The target is the tail terminator protein.

Target sequence: MPTAEQITTFLTDERAQDIMDTASYGGITYWATEPTDEERAGFPDDKKWIIVEGSAPHPLFPFDDEREVHGVHFLNADDIRTAYGKLLDLDQKYVNREYHGYILDSWLERTEKDGIETGNIDAGTADVIVQVAIFNEVRYG

Starting minibinder sequence: MDPEAISKGFTPEQRARFYKLVRNVELGQGVLEQYKDDPDAALRAELIRVFERIVRRLMRFLRKVLQ

Backbone model:
């Protein structure tokens, strides 16, 4: 089991940003929506990313004009590290063997220069990491 | 299912909300029918997800009101 110090060393701020970029570009769009200026106004100084759990109107459904918000969540790189560490646990119960394998591979393929190998973390795997960071479960998908 | 029978104890606000949600499900079914043979499989999957959300919104309303 990697220590929190080891995870911090290899899941750098840049790698956490990679995970968040991957999640935002399609991984989480089925359960999260773009924040409004009003929702951004509560952004804590020690957080870096905002995730709005909810949905916005779809252009092909103009009669459904409601925006839903189930929660406004704020994350920093340490939140991502904590979730990643939970998912590295060999006894973890968040995901199946396939997704667990992608997370393990990202750790096993880490280098001192570049940190964890985020090439193993596709949109679905990034989605899982974000959900564990927010909910401590995979709530959606 | 009979919307009038289901909504028989609703406040005026609840009844208006209920009929809007039912109408949105009916219109959403029409969107799915319009695109059912569209060659873009990703689009069809996306529209199904939106429709399922519309249905869940109605079911969530009913659960809350009919507790």
């Amino acid at each position: 089991m990697p220590t929190a110090e080891q995870i911090t060393t290899f899941l750098t701020d840049e790698r956490a940003q990679d995970i968040m970029d991957t999640a935002s570009y399609g991984g989480i769009t089925y359960w999260a929506t773009e924040p409004t200026d009003e929702e951004r106004a509560g952004f804590p100084d020690d957080k870096k990313w905002i995730i709005v759990e909810g949905s916005a109107p779809h252009p092909l459904f103009p009669f459904d004009d409601e925006r839903e918000v189930h929660g406004v969540h704020f994350l920093n790189a340490d939140d991502i590290r904590t979730a990643y560490g939970k998912l590295l646990d060999l006894d973890q119960k968040y995901v199946n063997r396939e997704y667990h394998g992608y997370i393990l591979d990202s750790w096993l393929e880490r280098t001192e220069k570049d940190g964890i190998e985020t090439g193993n973390i596709d949109a679905g795997t990034a989605d899982v990491i974000v959900q564990v960071a927010i909910f401590n479960e995979v709530r959606y998908g | 299912m009979d919307p009038e029978a289901i909504s028989k104890g609703f406040t005026p606000e609840q009844r208006a909300r209920f009929y809007k949600l039912v109408r949105n499900v009916e219109l959403g079914q029409g969107v799915l029918e319009q695109y059912k043979d569209d060659p873009d499989a990703a689009l069809r999957a996306e529209l199904i997800r939106v429709f399922e959300r519309i249905v869940r919104r109605l079911m969530r309303f009913l659960r809350k009101v009919l507790q």

All structures and binding outcomes described here are computed, not measured.

## Mutant 1: L27→V, V31→I

In helix 2 of the starting design, the first reference, L27 rests against target F63, and V31 against target F61 and F63. Mutating both is predicted to be highly damaging. No reliable binding mode emerges. Both side chains remain hydrophobic, so shape may matter against these rings, though the two effects cannot be separated.

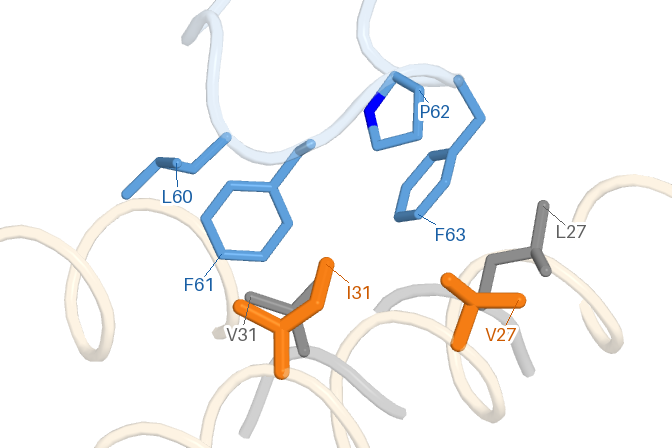
L27→V and V31→I near target L60, F61, P62 and F63, with old side chains gray, new ones orange and target residues blue. In every panel, a dashed line is a polar contact in that particular model; the description keeps to bonds found in a majority of the models.

## Mutant 2: L27→I

Only the leucine touching target F63 changes here. Predicted affinity falls sharply, and the binder has no well-defined placement. Isoleucine, like valine, branches at the β-carbon, which may suit this helical position and the neighboring ring less well than leucine does.

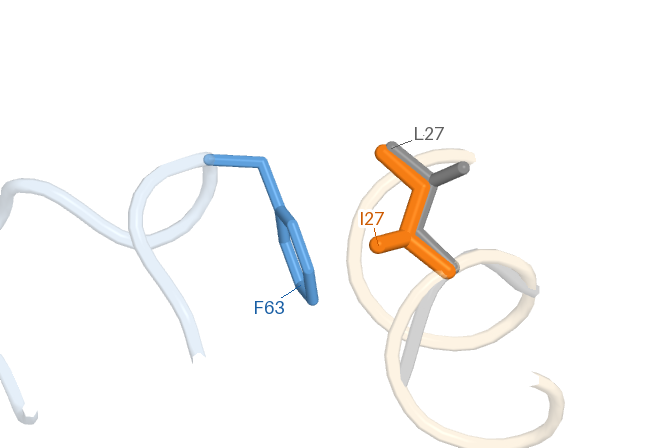
L27→I beside target F63, with the mutant overlaid on the reference pose.

## Mutant 3: G28→L

Binder G28, in helix 2, only grazes target F61 and F63. Leucine here is predicted to be strongly deleterious. The complex becomes uncertain, perhaps because the absence of a side chain is what lets the two rings approach the helix.

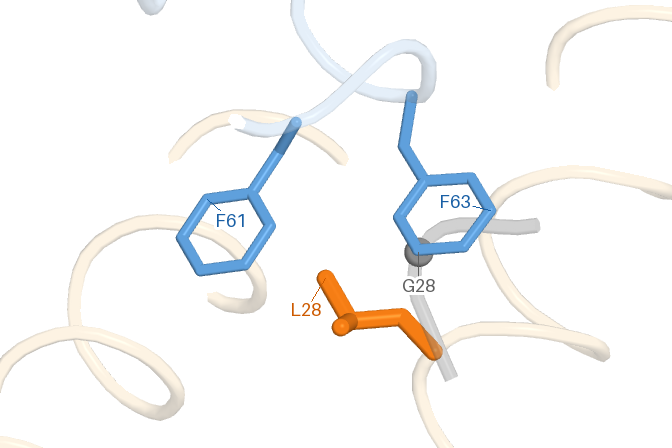
G28→L next to target F61 and F63.

## Mutant 4: Y35→K, E46→F

Y35 in binder helix 2 lies against target L60, while E46 in helix 3 packs against target H58 and hydrogen-bonds to it. The pair of mutations brings a steep drop in predicted affinity, with no dependable pose. Lysine puts a charge beside a leucine, and phenylalanine cannot reproduce the hydrogen bond; either could be responsible.

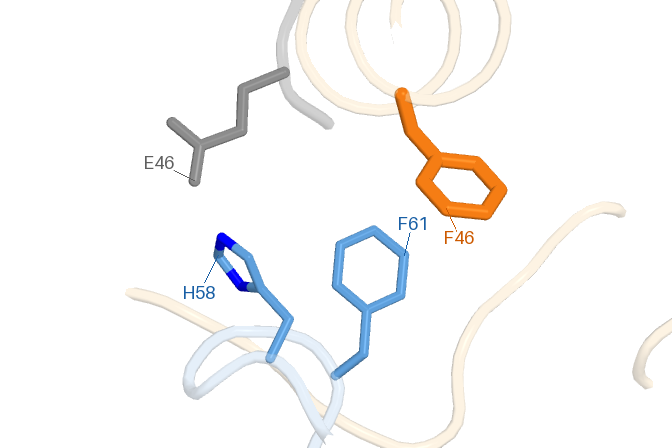
E46→F near target H58 and F61, superimposed on the reference pose.

## Mutant 5: V31→M, R49→Q

Binder V31 contacts target F61 and F63, and R49 in helix 3 just brushes target Y30. The mutations are predicted to be neutral, so the reference stays.

M31 touches the same rings, and Q49 remains at the fringe of Y30. Binder N24 gains hydrogen bonds to target D65 and the F63 backbone, but L27 loses target F63, and Y35 and L47 lose target L60. Flexible methionine seems to fit, with gains and losses perhaps cancelling.

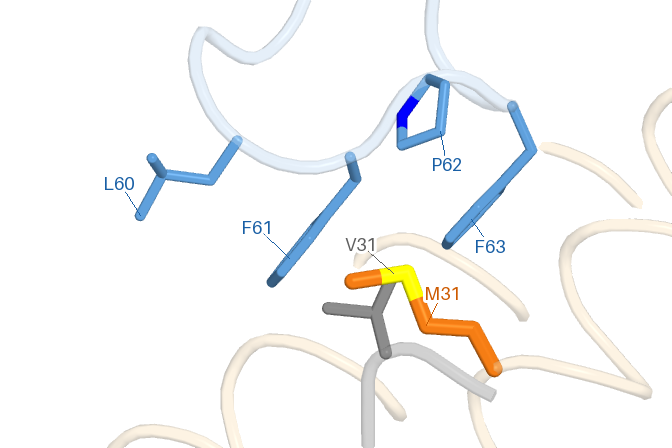
V31→M among target L60, F61, P62 and F63.

## Mutant 6: T11→N, R60→L

T11 sits in a binder loop without lasting target contact, whereas R60 in helix 3 forms a salt bridge with target E68. This combination is predicted to be advantageous and becomes the reference, carrying both mutations forward.

Neither new residue touches the target consistently, so the contacts do not explain the gain, and neither mutation can be credited alone. The salt bridge from position 60 appears dispensable.

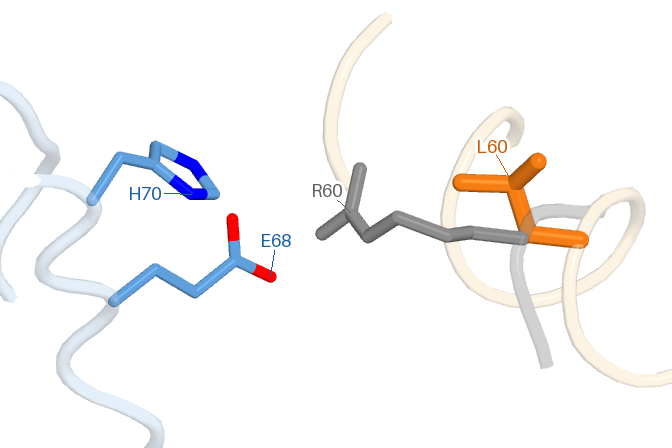
R60→L near target E68 and H70.

## Mutant 7: R53→Q, R57→K

Both arginines are in binder helix 3. R53 packs against and hydrogen-bonds to target S55, and R57 forms salt bridges with target D64, E66 and E68. Predicted affinity falls, and the reference is kept.

Q53 hydrogen-bonds to the backbone of target T29 and A32 and lies against Y30 and S55. K57 bonds to S55 and pairs with D64 and E68, but not E66. Binder K20 also loses its salt bridge to target D65. Poorer charge pairing may outweigh the new hydrogen bonds.

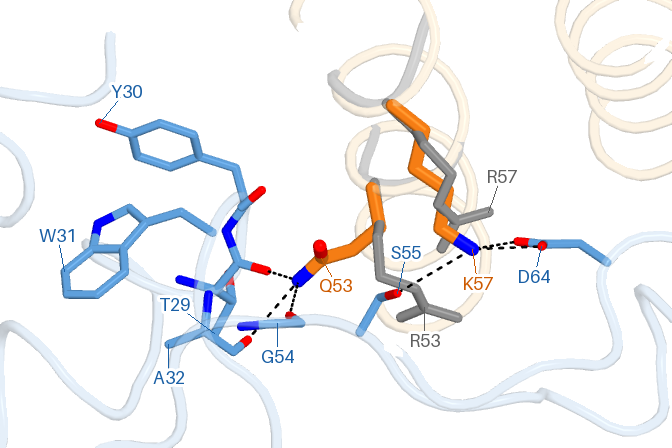
R53→Q and R57→K near target T29, Y30, A32, S55 and D64, with the old binder overlaid on the new pose.

## Mutant 8: V31→Y, R57→K

Binder V31 lies against target F61 and F63, and R57 spans the acidic D64, E66 and E68. Together the substitutions are predicted to be deleterious.

Y31 keeps both rings and reaches target P62, while binder Y35 and L47 come off target L60, as in the mutant containing M31. K57 pairs with E66 and E68 but not D64. A larger residue at 31 may displace neighboring contacts, although the lysine could account for the decline.

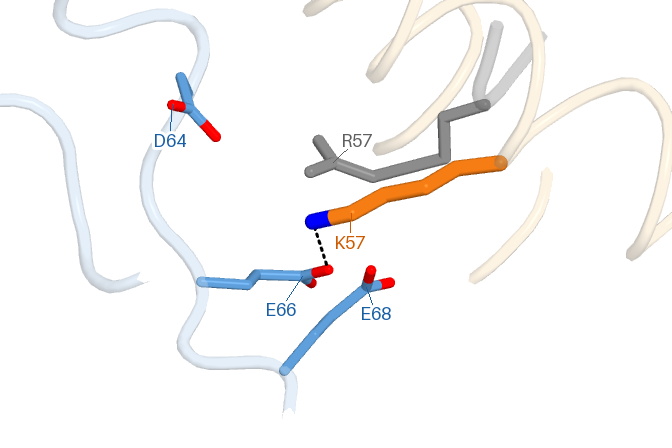
R57→K facing target D64, E66 and E68.

## Mutant 9: N24→L, G28→I

In binder helix 2, N24 leans on target F63, and G28 makes only glancing contact with F61 and F63. The result is a large loss of predicted affinity, without a credible docked arrangement. As with leucine, bulk at 28 may crowd the rings, which leaves the effect of L24 unknown.

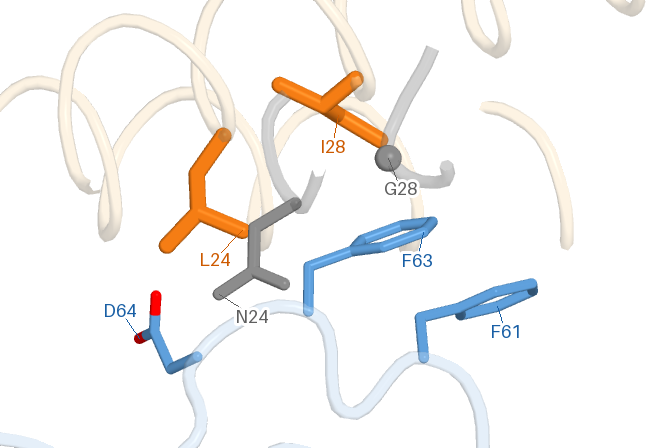
N24→L and G28→I beside target F61, F63 and D64.

## Mutant 10: V31→T, R49→Y

Binder V31 meets target F61 and F63, and in this reference R49 packs against target Y30. The mutant is predicted to be severely damaging, and its pose is unresolved. Threonine resembles valine in shape but brings a hydroxyl into a hydrophobic contact. That is a plausible cost, though the rigid tyrosine at 49 may also fit poorly.

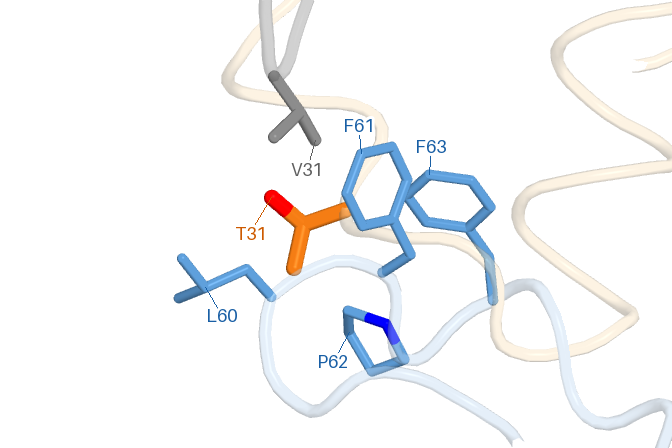
V31→T near target L60, F61, P62 and F63, placed on the reference pose.

## Mutant 11: Y35→I, R53→Y

Binder Y35 covers target L60, and R53 hydrogen-bonds to target S55. With both replaced, predicted affinity falls a long way.

The binder shifts, and I35 has no persistent contact. Y53 packs against target A56 and H58 and bonds to the A56 backbone, while binder E46 loses H58 and N24 loses target F63. Isoleucine may be too short to reach L60, or the new ring may push E46 aside.

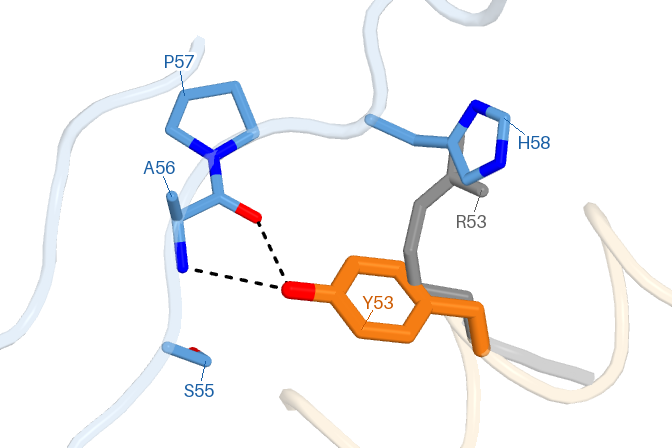
R53→Y near target S55, A56, P57 and H58, with the old binder superimposed on the new pose.

## Mutant 12: R53→Q

Binder R53, the partner of target S55, is now mutated alone. The change is predicted to be strongly deleterious.

Q53 leaves S55, packs against target Y30 and bonds to the backbone of T29 and Y30; binder R57 takes up a hydrogen bond to S55. In this setting, these contacts apparently do not make up for the arginine. Mutant 7 suffers less, suggesting that K57 softens the cost of Q53.

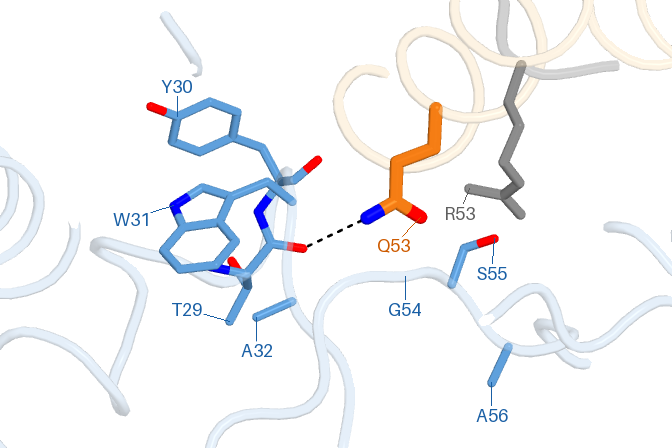
R53→Q near target T29, Y30, A32 and S55.

## Mutant 13: R57→K

Binder R57 pairs with target D64, E66 and E68. On its own, lysine is predicted to be damaging.

K57 keeps salt bridges to D64 and E68 and hydrogen-bonds to the E66 backbone instead of pairing with its charge. In this reference, arginine's broad guanidinium group may span the acidic cluster better. This mutation could also be enough to explain the decline in mutant 8.

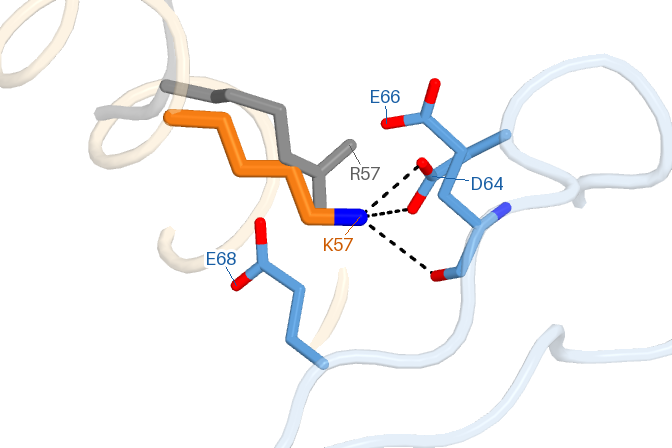
R57→K beside target D64, E66 and E68.

## Mutant 14: F51→L, R57→L

F51 in binder helix 3 scarcely reaches target F61, while R57 engages target D64, E66 and E68. Predicted affinity drops heavily, and no trustworthy complex results. Leucine at 57 cannot pair with the acids, a likely penalty, but shrinking F51 might also disturb the binder's own packing.

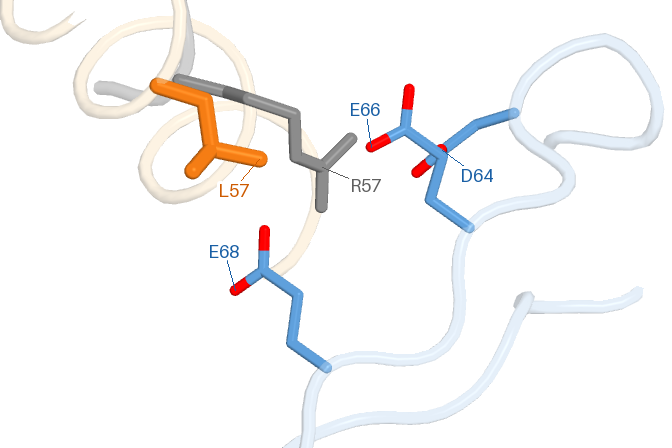
R57→L near target D64, E66 and E68, overlaid on the reference pose.

## Mutant 15: R53→Q, R56→N

Binder R53 contacts target S55, and R56, one helical turn along, has no stable partner on the target. The pair is predicted to be beneficial and is carried forward as the new reference.

Q53 bonds to the backbone of target T29 and A32 and packs against Y30 and S55. N56 bonds to the Y30 backbone and touches target Y140. Binder E52 also meets Y30, and R17 pairs with target E68, although the salt bridges from K20 to target D65 and R57 to target E66 disappear.

Comparison with mutant 12 shows that N56 turns a large predicted loss into a gain when Q53 is present. The two short amides may let helix 3 settle against the target loop, whose backbone offers hydrogen-bonding partners. N56 is not tested without Q53.

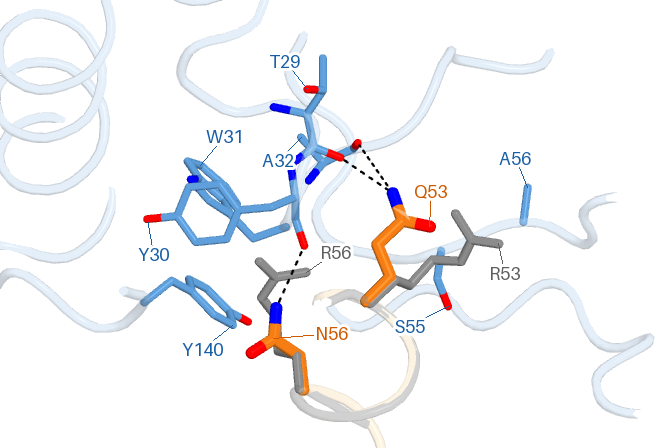
R53→Q and R56→N near target T29, Y30, A32, S55 and Y140, with the old binder placed on the new pose.

## Mutant 16: R57→K

Binder R57 now pairs with target D64 and E68 and hydrogen-bonds to S55 and the E66 backbone. Predicted affinity rises with lysine, and this mutant becomes the reference.

K57 retains S55 and the D64 salt bridge but only packs against E68. Binder M59 gains contact with target Y140, while K20 loses target E66. The same mutation lowers predicted affinity in mutant 13, so context matters. With Q53 and N56 engaging the loop around target Y30, the slimmer lysine may fit better than arginine.

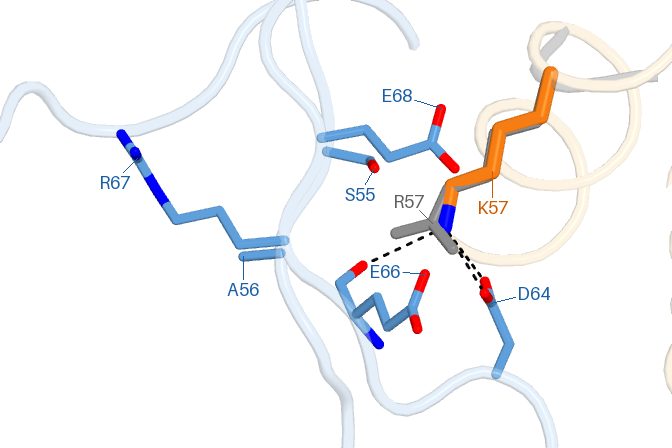
R57→K near target S55, D64, E66 and E68.

## What the target favors

The best design overall is mutant 16, carrying T11→N, R53→Q, R56→N, R57→K and R60→L. Its modelled interface is confident, and it is predicted to bind far better than the starting design.

Final sequence: MDPEAISKGFNPEQRARFYKLVRNVELGQGVLEQYKDDPDAALRAELIRVFEQIVNKLMLFLRKVLQ

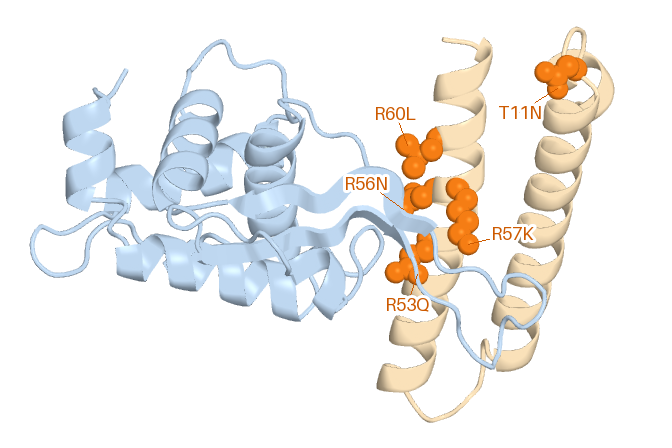
The final complex, with the target pale blue, the binder pale orange and side chains that differ from the start as orange spheres.

The predictions favor a closely fitted, largely hydrophobic surface against target L60, F61 and F63, supplied by binder N24, L27, V31, Y35, L47, V50 and I54, with E46 hydrogen-bonding to target H58. They favor leucine at 27 and glycine at 28. Position 31 accepts valine or, in the one pairing tested, methionine.

At target T29, Y30 and S55, they favor the amides Q53 and N56 together, flanked by binder R49 and E52. The acidic patch at target D64 and E68 suits a positive charge at 57: lysine alongside both amides, arginine when R53 and R56 remain. Binder R17 pairs with target E68. At the edge, binder M59 and L60 rest on target Y140, L60 also meets target H70, and R63 pairs with target E137, though it lies near the like-charged R139.

The predictions argue against β-branching at 27, bulk at 28, and Q53 without N56. Replacing Y35 or E46, putting threonine at 31 and removing the charge at 57 also look unfavorable, though each is tested only alongside another mutation.